Substitutions in a minibinder against inosose dehydratase

Target, inosose dehydratase from Pseudomonadota (possibly a single domain): MLIITIMGTVIESAEDVDNLMTHTGDEVGLLLDTGHLTFAGADPLAVAQRWASRINHVHCKDVRADVLADVKNRKTSFLDAVLSGVFTVPGDGCVDYPPIMRLLKEHDYQGWLVVEAEQDPAIAHPLTYARLGYNNLSRLARDAGLI

Starting minibinder, 78 residues: QNVKIPVIVIWRDPENGTYYIVVIFKLPDDDLIIVEVTVSDDDDDDEVEVYVYDDDDDDDIEVEVDVDDDEIEIEVEV

Modelled complex:
Amino acid sequence: MLIITIMGTVIESAEDVDNLMTHTGDEVGLLLDTGHLTFAGADPLAVAQRWASRINHVHCKDVRADVLADVKNRKTSFLDAVLSGVFTVPGDGCVDYPPIMRLLKEHDYQGWLVVEAEQDPAIAHPLTYARLGYNNLSRLARDAGLI
Amino acid sequence: QNVKIPVIVIWRDPENGTYYIVVIFKLPDDDLIIVEVTVSDDDDDDEVEVYVYDDDDDDDIEVEVDVDDDEIEIEVEV
Repeated sequence: MLIITIMGTVIESAEDVDNLMTHTGDEVGLLLDTGHLTFAGADPLAVAQRWASRINHVHCKDVRADVLADVKNRKTSFLDAVLSGVFTVPGDGCVDYPPIMRLLKEHDYQGWLVVEAEQDPAIAHPLTYARLGYNNLSRLARDAGLI
Repeated sequence: QNVKIPVIVIWRDPENGTYYIVVIFKLPDDDLIIVEVTVSDDDDDDEVEVYVYDDDDDDDIEVEVDVDDDEIEIEVEV
């Protein structure tokens, strides 16, 4: 079962993840969203390391660091951040995927590894970015031995 | 070999806030499954539309959409 979570106004922080995972049992899995964590100021690798045995979904949403810095300085809305191009496909941003992929391999991860793009189609052509993200994530996963 | 890499494209209409979500599964051989979800954020009621394309016509695909104040959750059983 593939699970997709789209947040409109609330961004999941590392503290939010820690509170959820600490107050739930092993039957509750973690959806690791690298883009949302980075947007919230967290380190996706640190979160993944802490909860590695409970990760059952990985959404590889990448982040453009220069746009993120501008968003934080201006305190723009989440929608305005998306429209400004803060999120992109894996490999096209600042998220450091190789150590995350190695961590997943070390824990024998068998779940979903999702190319996710949340972008304005007027400036980010969907097919072009889908292919870029798929090619990048497939390479990253292959290099780590996940595929 | 066991890891699956679907593609999810999400965009939001800047004029009305409508979400468009497209989930693409490229299965082995030539099977293609596309799930398209539209969530309208009009001033009436939220409106959810779901379209499923399955080129081998296998009826095992189930989609559940849950719209909350601050999030949309979509579950796809393939």

The site lies along two target strands. Binder strand 1 pairs through its backbone with target L113 to Q119, and binder strand 6 pairs with target L2 to G8. Side chains from strand 1 also reach the target helix carrying A130, Y134 and L137. All structures and effects on binding described here are computed predictions, not laboratory measurements.

Each candidate is built on the template, the best design so far. Substitutions are always in the binder, and target residues are labelled as such.

1. The model says P6→A, V7→S and K26→E together strengthen the interface. In strand 1, A6 adds a backbone hydrogen bond to target L113, plausibly because alanine has the amide hydrogen that proline lacks. S7 stays against target V115 and Y134 and hydrogen-bonds to the backbone of target A130. In strand 2, E26 bonds to target Y134, where lysine had no lasting partner. No substitution can be credited alone, and all three enter the template.

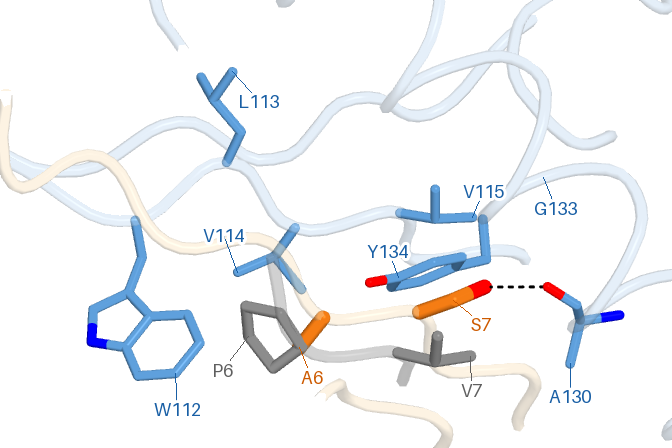
P6→A and V7→S near target W112, L113, V115, A130 and Y134, with old side chains gray, new ones orange and target residues blue. These views use one predicted model apiece and draw its polar contacts as dashes; the text follows the consensus of the predictions, so the two can differ.

2. With I10→Y, the binder is predicted to hold the target more firmly. This strand 1 position keeps its backbone bonds to target A117 and Q119 and its packing against target I6 and E118. Tyrosine adds packing against target E116 and A117 and a hydrogen bond to target E118. A ring with a polar tip seems well suited to this partly hydrophobic, partly acidic patch. Y10 is carried forward.

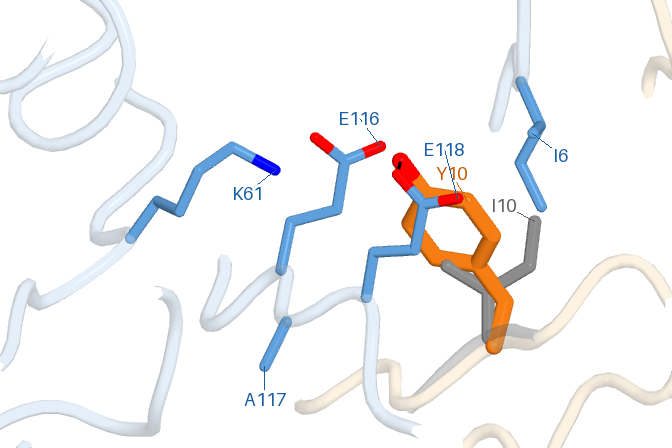
I10→Y among target I6, K61, E116, A117 and E118.

3. Predicted consequence of I34→V, I72→V and V76→S: weakened binding. V34, in strand 3, still meets target L127, but strand 6 shifts. Position 72 pairs with target I4 instead of I6, S76 loses the backbone bond to target L2, and binder D70 loses its bond to target G8. Disturbed strand pairing is a likely cause, though this candidate cannot show which substitution triggers it. The template is unchanged.

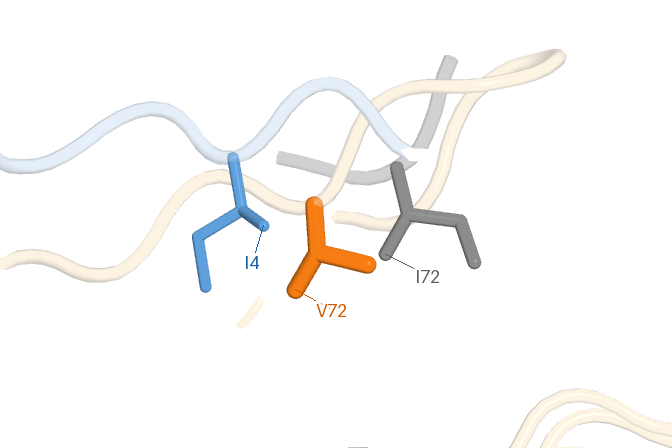
I72→V beside target I4, with the old binder laid onto the new pose.

4. When V9→P, V22→K and V76→L are introduced, the modelled complex is far weaker, and the binder cannot be placed reliably. In the template, V9 rests against target P126, Y129 and A130, V22 in strand 2 grazes the same helix, and V76 pairs with target L2. Proline may distort strand 1, and lysine may bring charge into a nonpolar space, but neither idea can be checked against new contacts. None is kept.

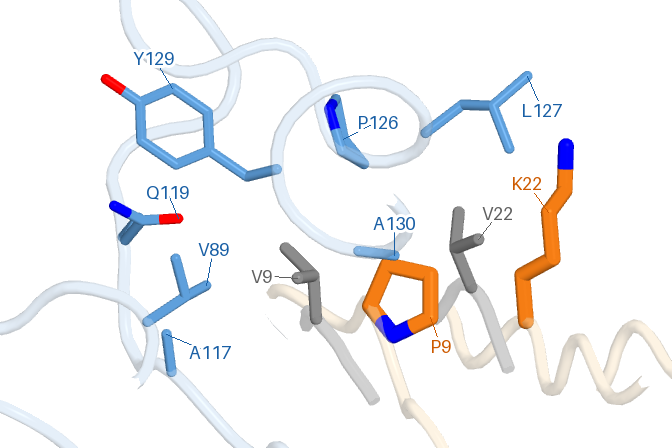
V9→P and V22→K near target P126, L127, Y129 and A130.

5. Substitution Y10→P; predicted standing against the template: far below it. No dependable binding arrangement emerges. Proline removes the ring that lies against target I6 and E116 to E118, along with the hydroxyl. It also cannot donate a backbone hydrogen bond at a position that pairs with target A117 and Q119, so both side-chain and backbone losses probably contribute. Y10 stays.

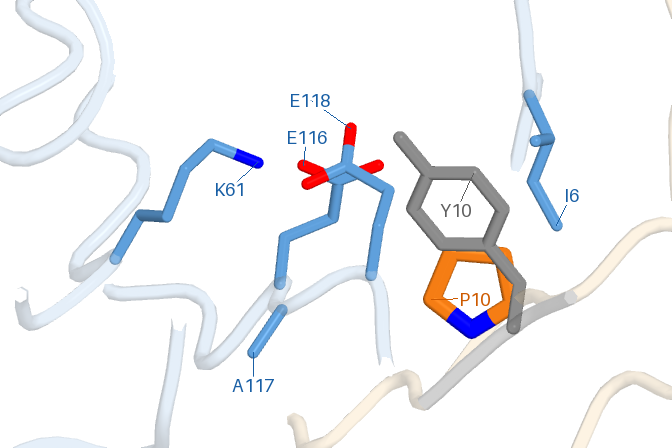
Y10→P among target I6, K61, E116, A117 and E118.

6. According to the model, I8→V, W11→F and I24→L strengthen the interface. Each keeps its partners: V8 meets target I4, V114 and E116; F11 meets target V82, L83 and Q119 to P121; and L24, in strand 2, meets target A130, R131 and Y134. Nearby, binder Y10 gains a hydrogen bond to target K61, binder S7 settles against target A130, and binder E26 trades its hydrogen bond to target Y134 for packing. The fit may improve through small adjustments, with no single substitution clearly responsible. This candidate becomes the template.

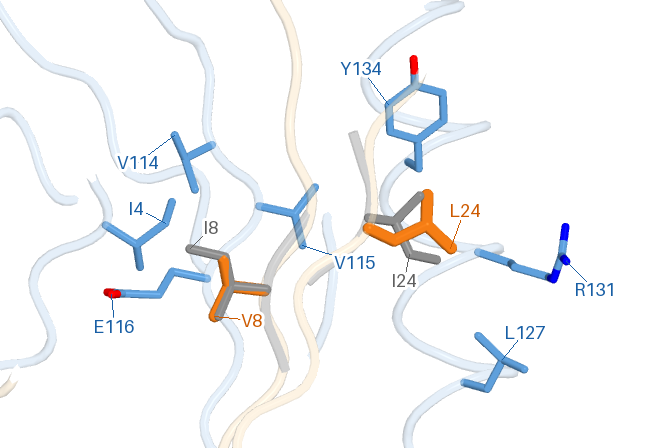
I8→V and I24→L with target I4, V114, E116, R131 and Y134.

7. With I72→V, the binder is expected to hold the target about as firmly. The backbone bond to target I6 persists, as suits a contact that needs no particular side chain. This substitution alone therefore does not reproduce the strand shift of candidate 3. The template keeps I72.

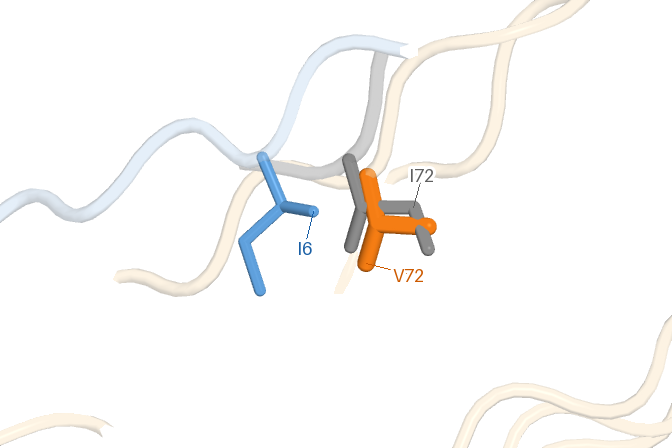
I72→V beside target I6.

8. Computed consequence of V9→I: preserved binding. Isoleucine lies against target P126, Y129 and A130, just as valine does. Both are branched, hydrophobic and comfortable in a strand, and the extra carbon appears to fit without reaching a new partner. V9 is retained.

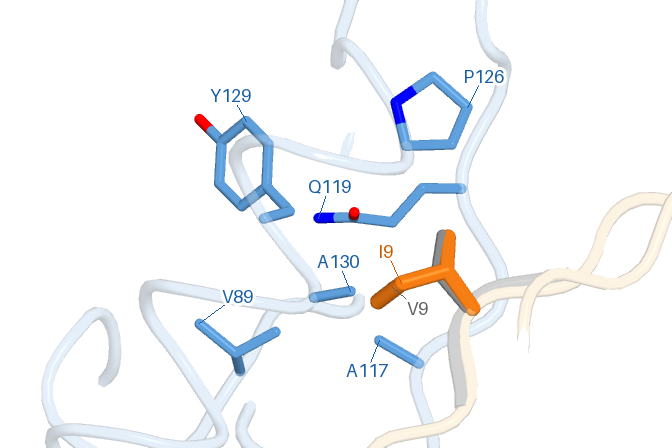
V9→I facing target P126, Y129 and A130.

9. When K4→F, L24→Y and E73→D are introduced, the predicted complex is about as tight as before. F4 keeps the backbone bonds to target G111 and L113 and the contact with target W112. Y24 extends to target L127, while D73 exchanges packing against target I3 for a hydrogen bond to target T5. Binder V8 loses touch with target E116. These changes are either minor or offsetting, and the template stands.

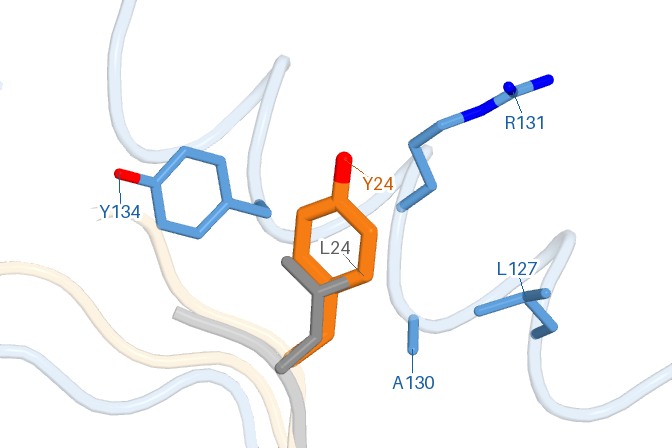
L24→Y against target L127, A130, R131 and Y134.

10. Substitution set I5→Y, V8→R and Y19→D; computed standing against the template: much worse. The model finds no convincing placement for the binder. In the template, I5 contacts target Y134, L137 and S138, V8 contacts target I4, V114 and E116, and Y19 in strand 2 covers target I6. Charges over this largely hydrophobic sheet are probably costly, and tyrosine may crowd the helix, but the effects cannot be separated. The set is dropped.

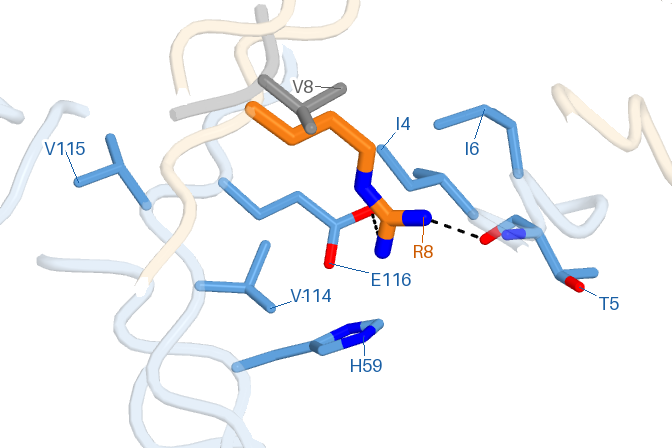
V8→R near target I4, I6, V114 and E116.

11. The model says A6→V, V23→I and E71→M leave the interface about as strong. V6 keeps its backbone bonds and adds contact with target I4 and V114, and I23 in strand 2 closes on target I4. Meanwhile, M71 loses target M7 and binder V8 loses target E116. The added hydrophobic contact brings no net gain in this combination, so the template is unchanged.

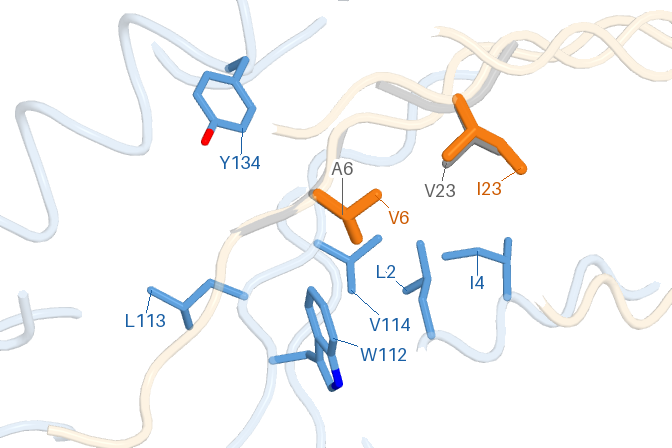
A6→V and V23→I beside target L2, I4, W112 and V114.

12. With K4→R, F11→R and L24→V, the binder is predicted to hold the target far less firmly. R4 keeps the contacts of lysine. R11 retains target Q119 and P121 but loses target V82, L83 and D120, and the shorter V24 reaches only target A130. Binder Y10 also loses its bond to target K61. Reduced packing at positions 11 and 24 is the likeliest explanation, though their shares are unknown. Nothing is carried forward.

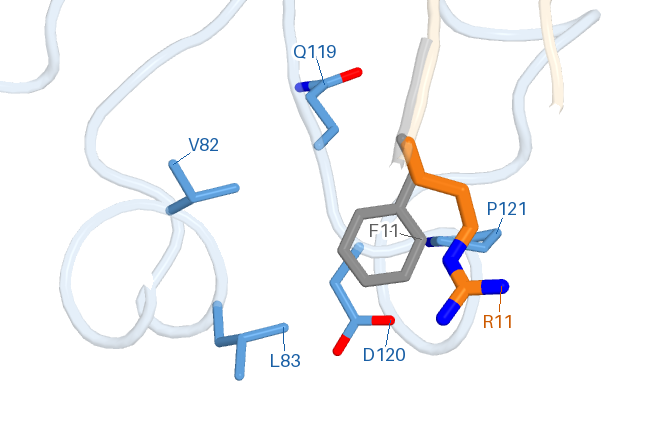
F11→R near target V82, L83, Q119, D120 and P121.

13. Modelled consequence of F11→K, E26→F and E77→D: greatly weakened binding. K11 forms a salt bridge with target D120 but gives up target V82 and L83. F26 spreads across target L127, A130, R131 and Y134, and position 77 still only brushes target M1. As in candidate 12, a charged residue at position 11 leaves the hydrophobic pair, and the new contacts apparently cannot compensate. The template stands.

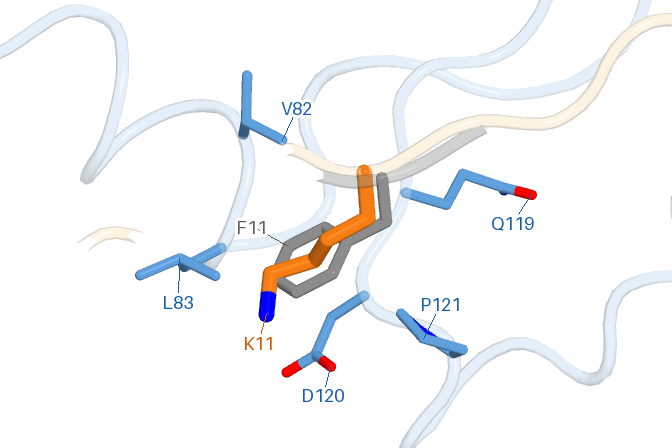
F11→K near target V82, L83, Q119, D120 and P121.

14. When I5→V, F11→W and V76→I are introduced, predicted binding is essentially no different. V5 keeps target Y134 and L137 but no longer reaches target S138. W11 covers the same residues as phenylalanine, including target V82 and L83, and I76 still pairs with and leans on target L2. Each substitution preserves the side chain's character, which probably explains the tolerance. None is adopted.

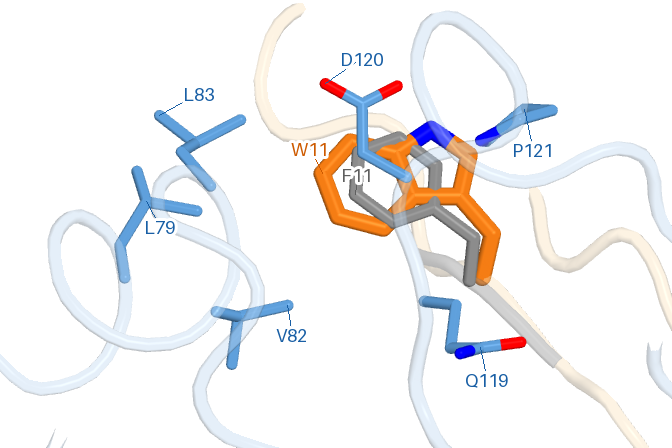
F11→W with target L79, V82, L83 and Q119 to P121.

15. Substitution Y19→W; predicted standing against the template: level with it. Either ring rests on target I6 from strand 2. The larger one finds no further partner, so tyrosine seems sufficient for this contact, and Y19 stays.

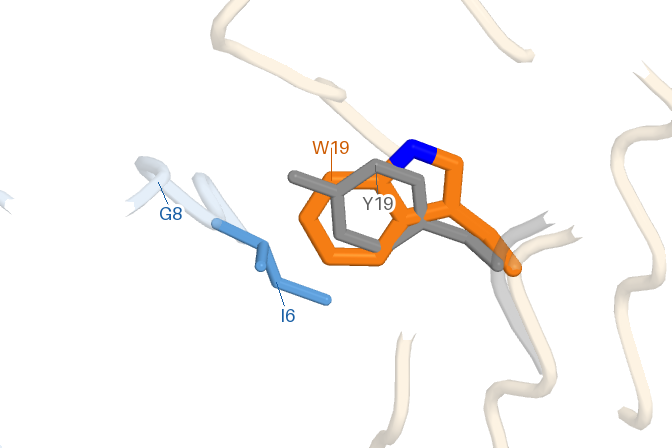
Y19→W beside target I6 and G8.

16. The model says F11→M, E71→Q and E73→L weaken the interface. M11 touches the same target residues as phenylalanine. In strand 6, Q71 keeps target T5 but loses target M7, and L73 remains against target I3. The contacts explain little, since candidate 11 also loses target M7 with no net penalty. Flexible methionine may fill the site less well than a flat ring, but it is not tested alone. The template is kept.

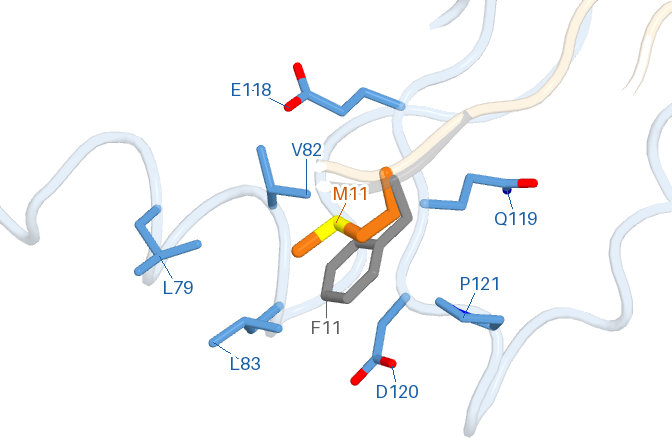
F11→M among target L79, V82, L83 and E118 to P121.

17. With L32→E, the binder is computed to hold the target about as firmly. Leucine in strand 3 only skims target R131, whereas glutamate forms a salt bridge with it. At the rim of an interface, such a pair may do little more than repay the water contacts it displaces. L32 is retained.

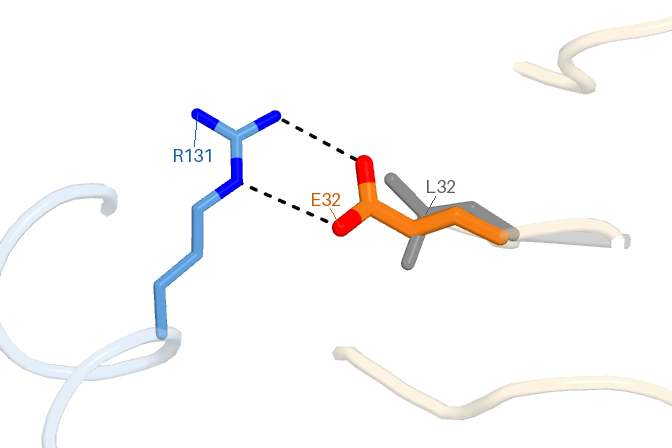
L32→E beside target R131.

18. Predicted consequence of V8→F, V9→L and Y10→H: weakened binding. Backbone pairing at positions 8 and 10 survives. F8 exchanges target V114 for target I6, and L9 adds target A117. H10 hydrogen-bonds to target E116 but lacks tyrosine's bonds to target K61 and E118. Binder A6 also parts from target L2, and binder S7 from target Y134. The lost tyrosine bonds, the extra bulk at position 8, or both could be responsible. The set is not adopted.

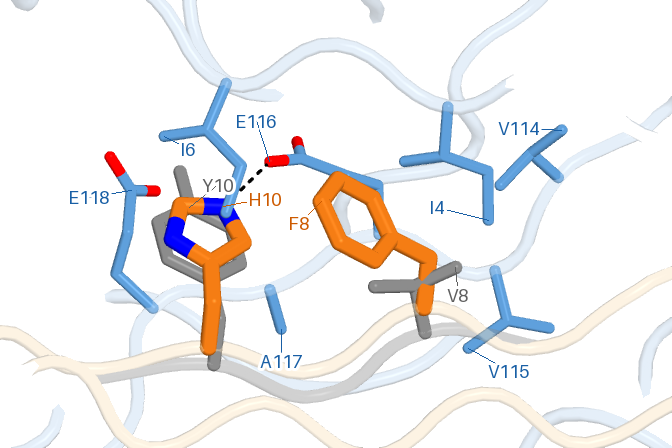
Y10→H and V8→F near target I4, I6, V114, E116 and E118.

The best design overall is candidate 6, which carries P6→A, V7→S, I8→V, I10→Y, W11→F, I24→L and K26→E. Its predicted binding is far better than that of the starting design, and its interface is modelled with confidence.

Final sequence: QNVKIASVVYFRDPENGTYYIVVLFELPDDDLIIVEVTVSDDDDDDEVEVYVYDDDDDDDIEVEVDVDDDEIEIEVEV

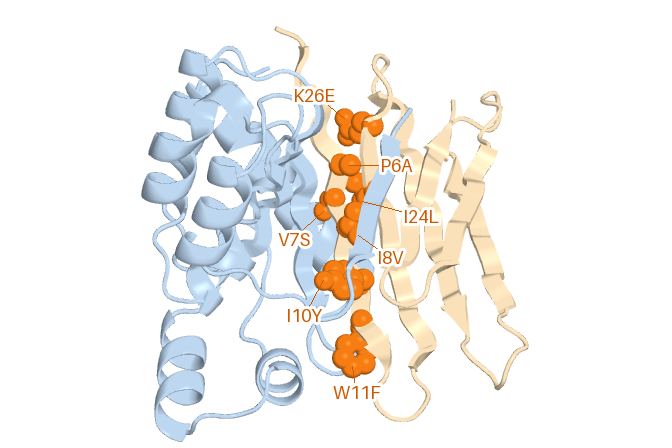
The whole final complex, with the target pale blue, the binder pale orange and side chains that differ from the start as orange spheres.

The predictions favor a binder that pairs with both target strands. Binder positions 4, 6, 8 and 10 bond to the backbone of target G111 to Q119, and binder positions 70, 72, 74 and 76 to that of target L2 to G8.

Along strand 1, the favored designs have a branched hydrophobic residue at position 5, alanine or valine at 6, serine at 7, valine at 8, and valine or isoleucine at 9. Tyrosine at 10 is the only gain traced to a single substitution, and in the final design it combines packing with hydrogen bonds to target K61 and E118. Position 11 does best with phenylalanine or tryptophan against target V82 and L83. Elsewhere, leucine or tyrosine at 24 spans target A130, R131 and Y134, and valine or isoleucine suits binder positions 72 and 76.

The predictions argue directly against proline at position 10. On the less certain evidence of combined substitutions, they also disfavor proline at 9, charge at 8, 11, 19 or 22, a shortened side chain at 24, and serine at 76. A larger ring at 19 or a salt bridge from 32 brings no predicted benefit, so the priority is intact strand pairing with well-fitted aromatic residues at 10 and 11.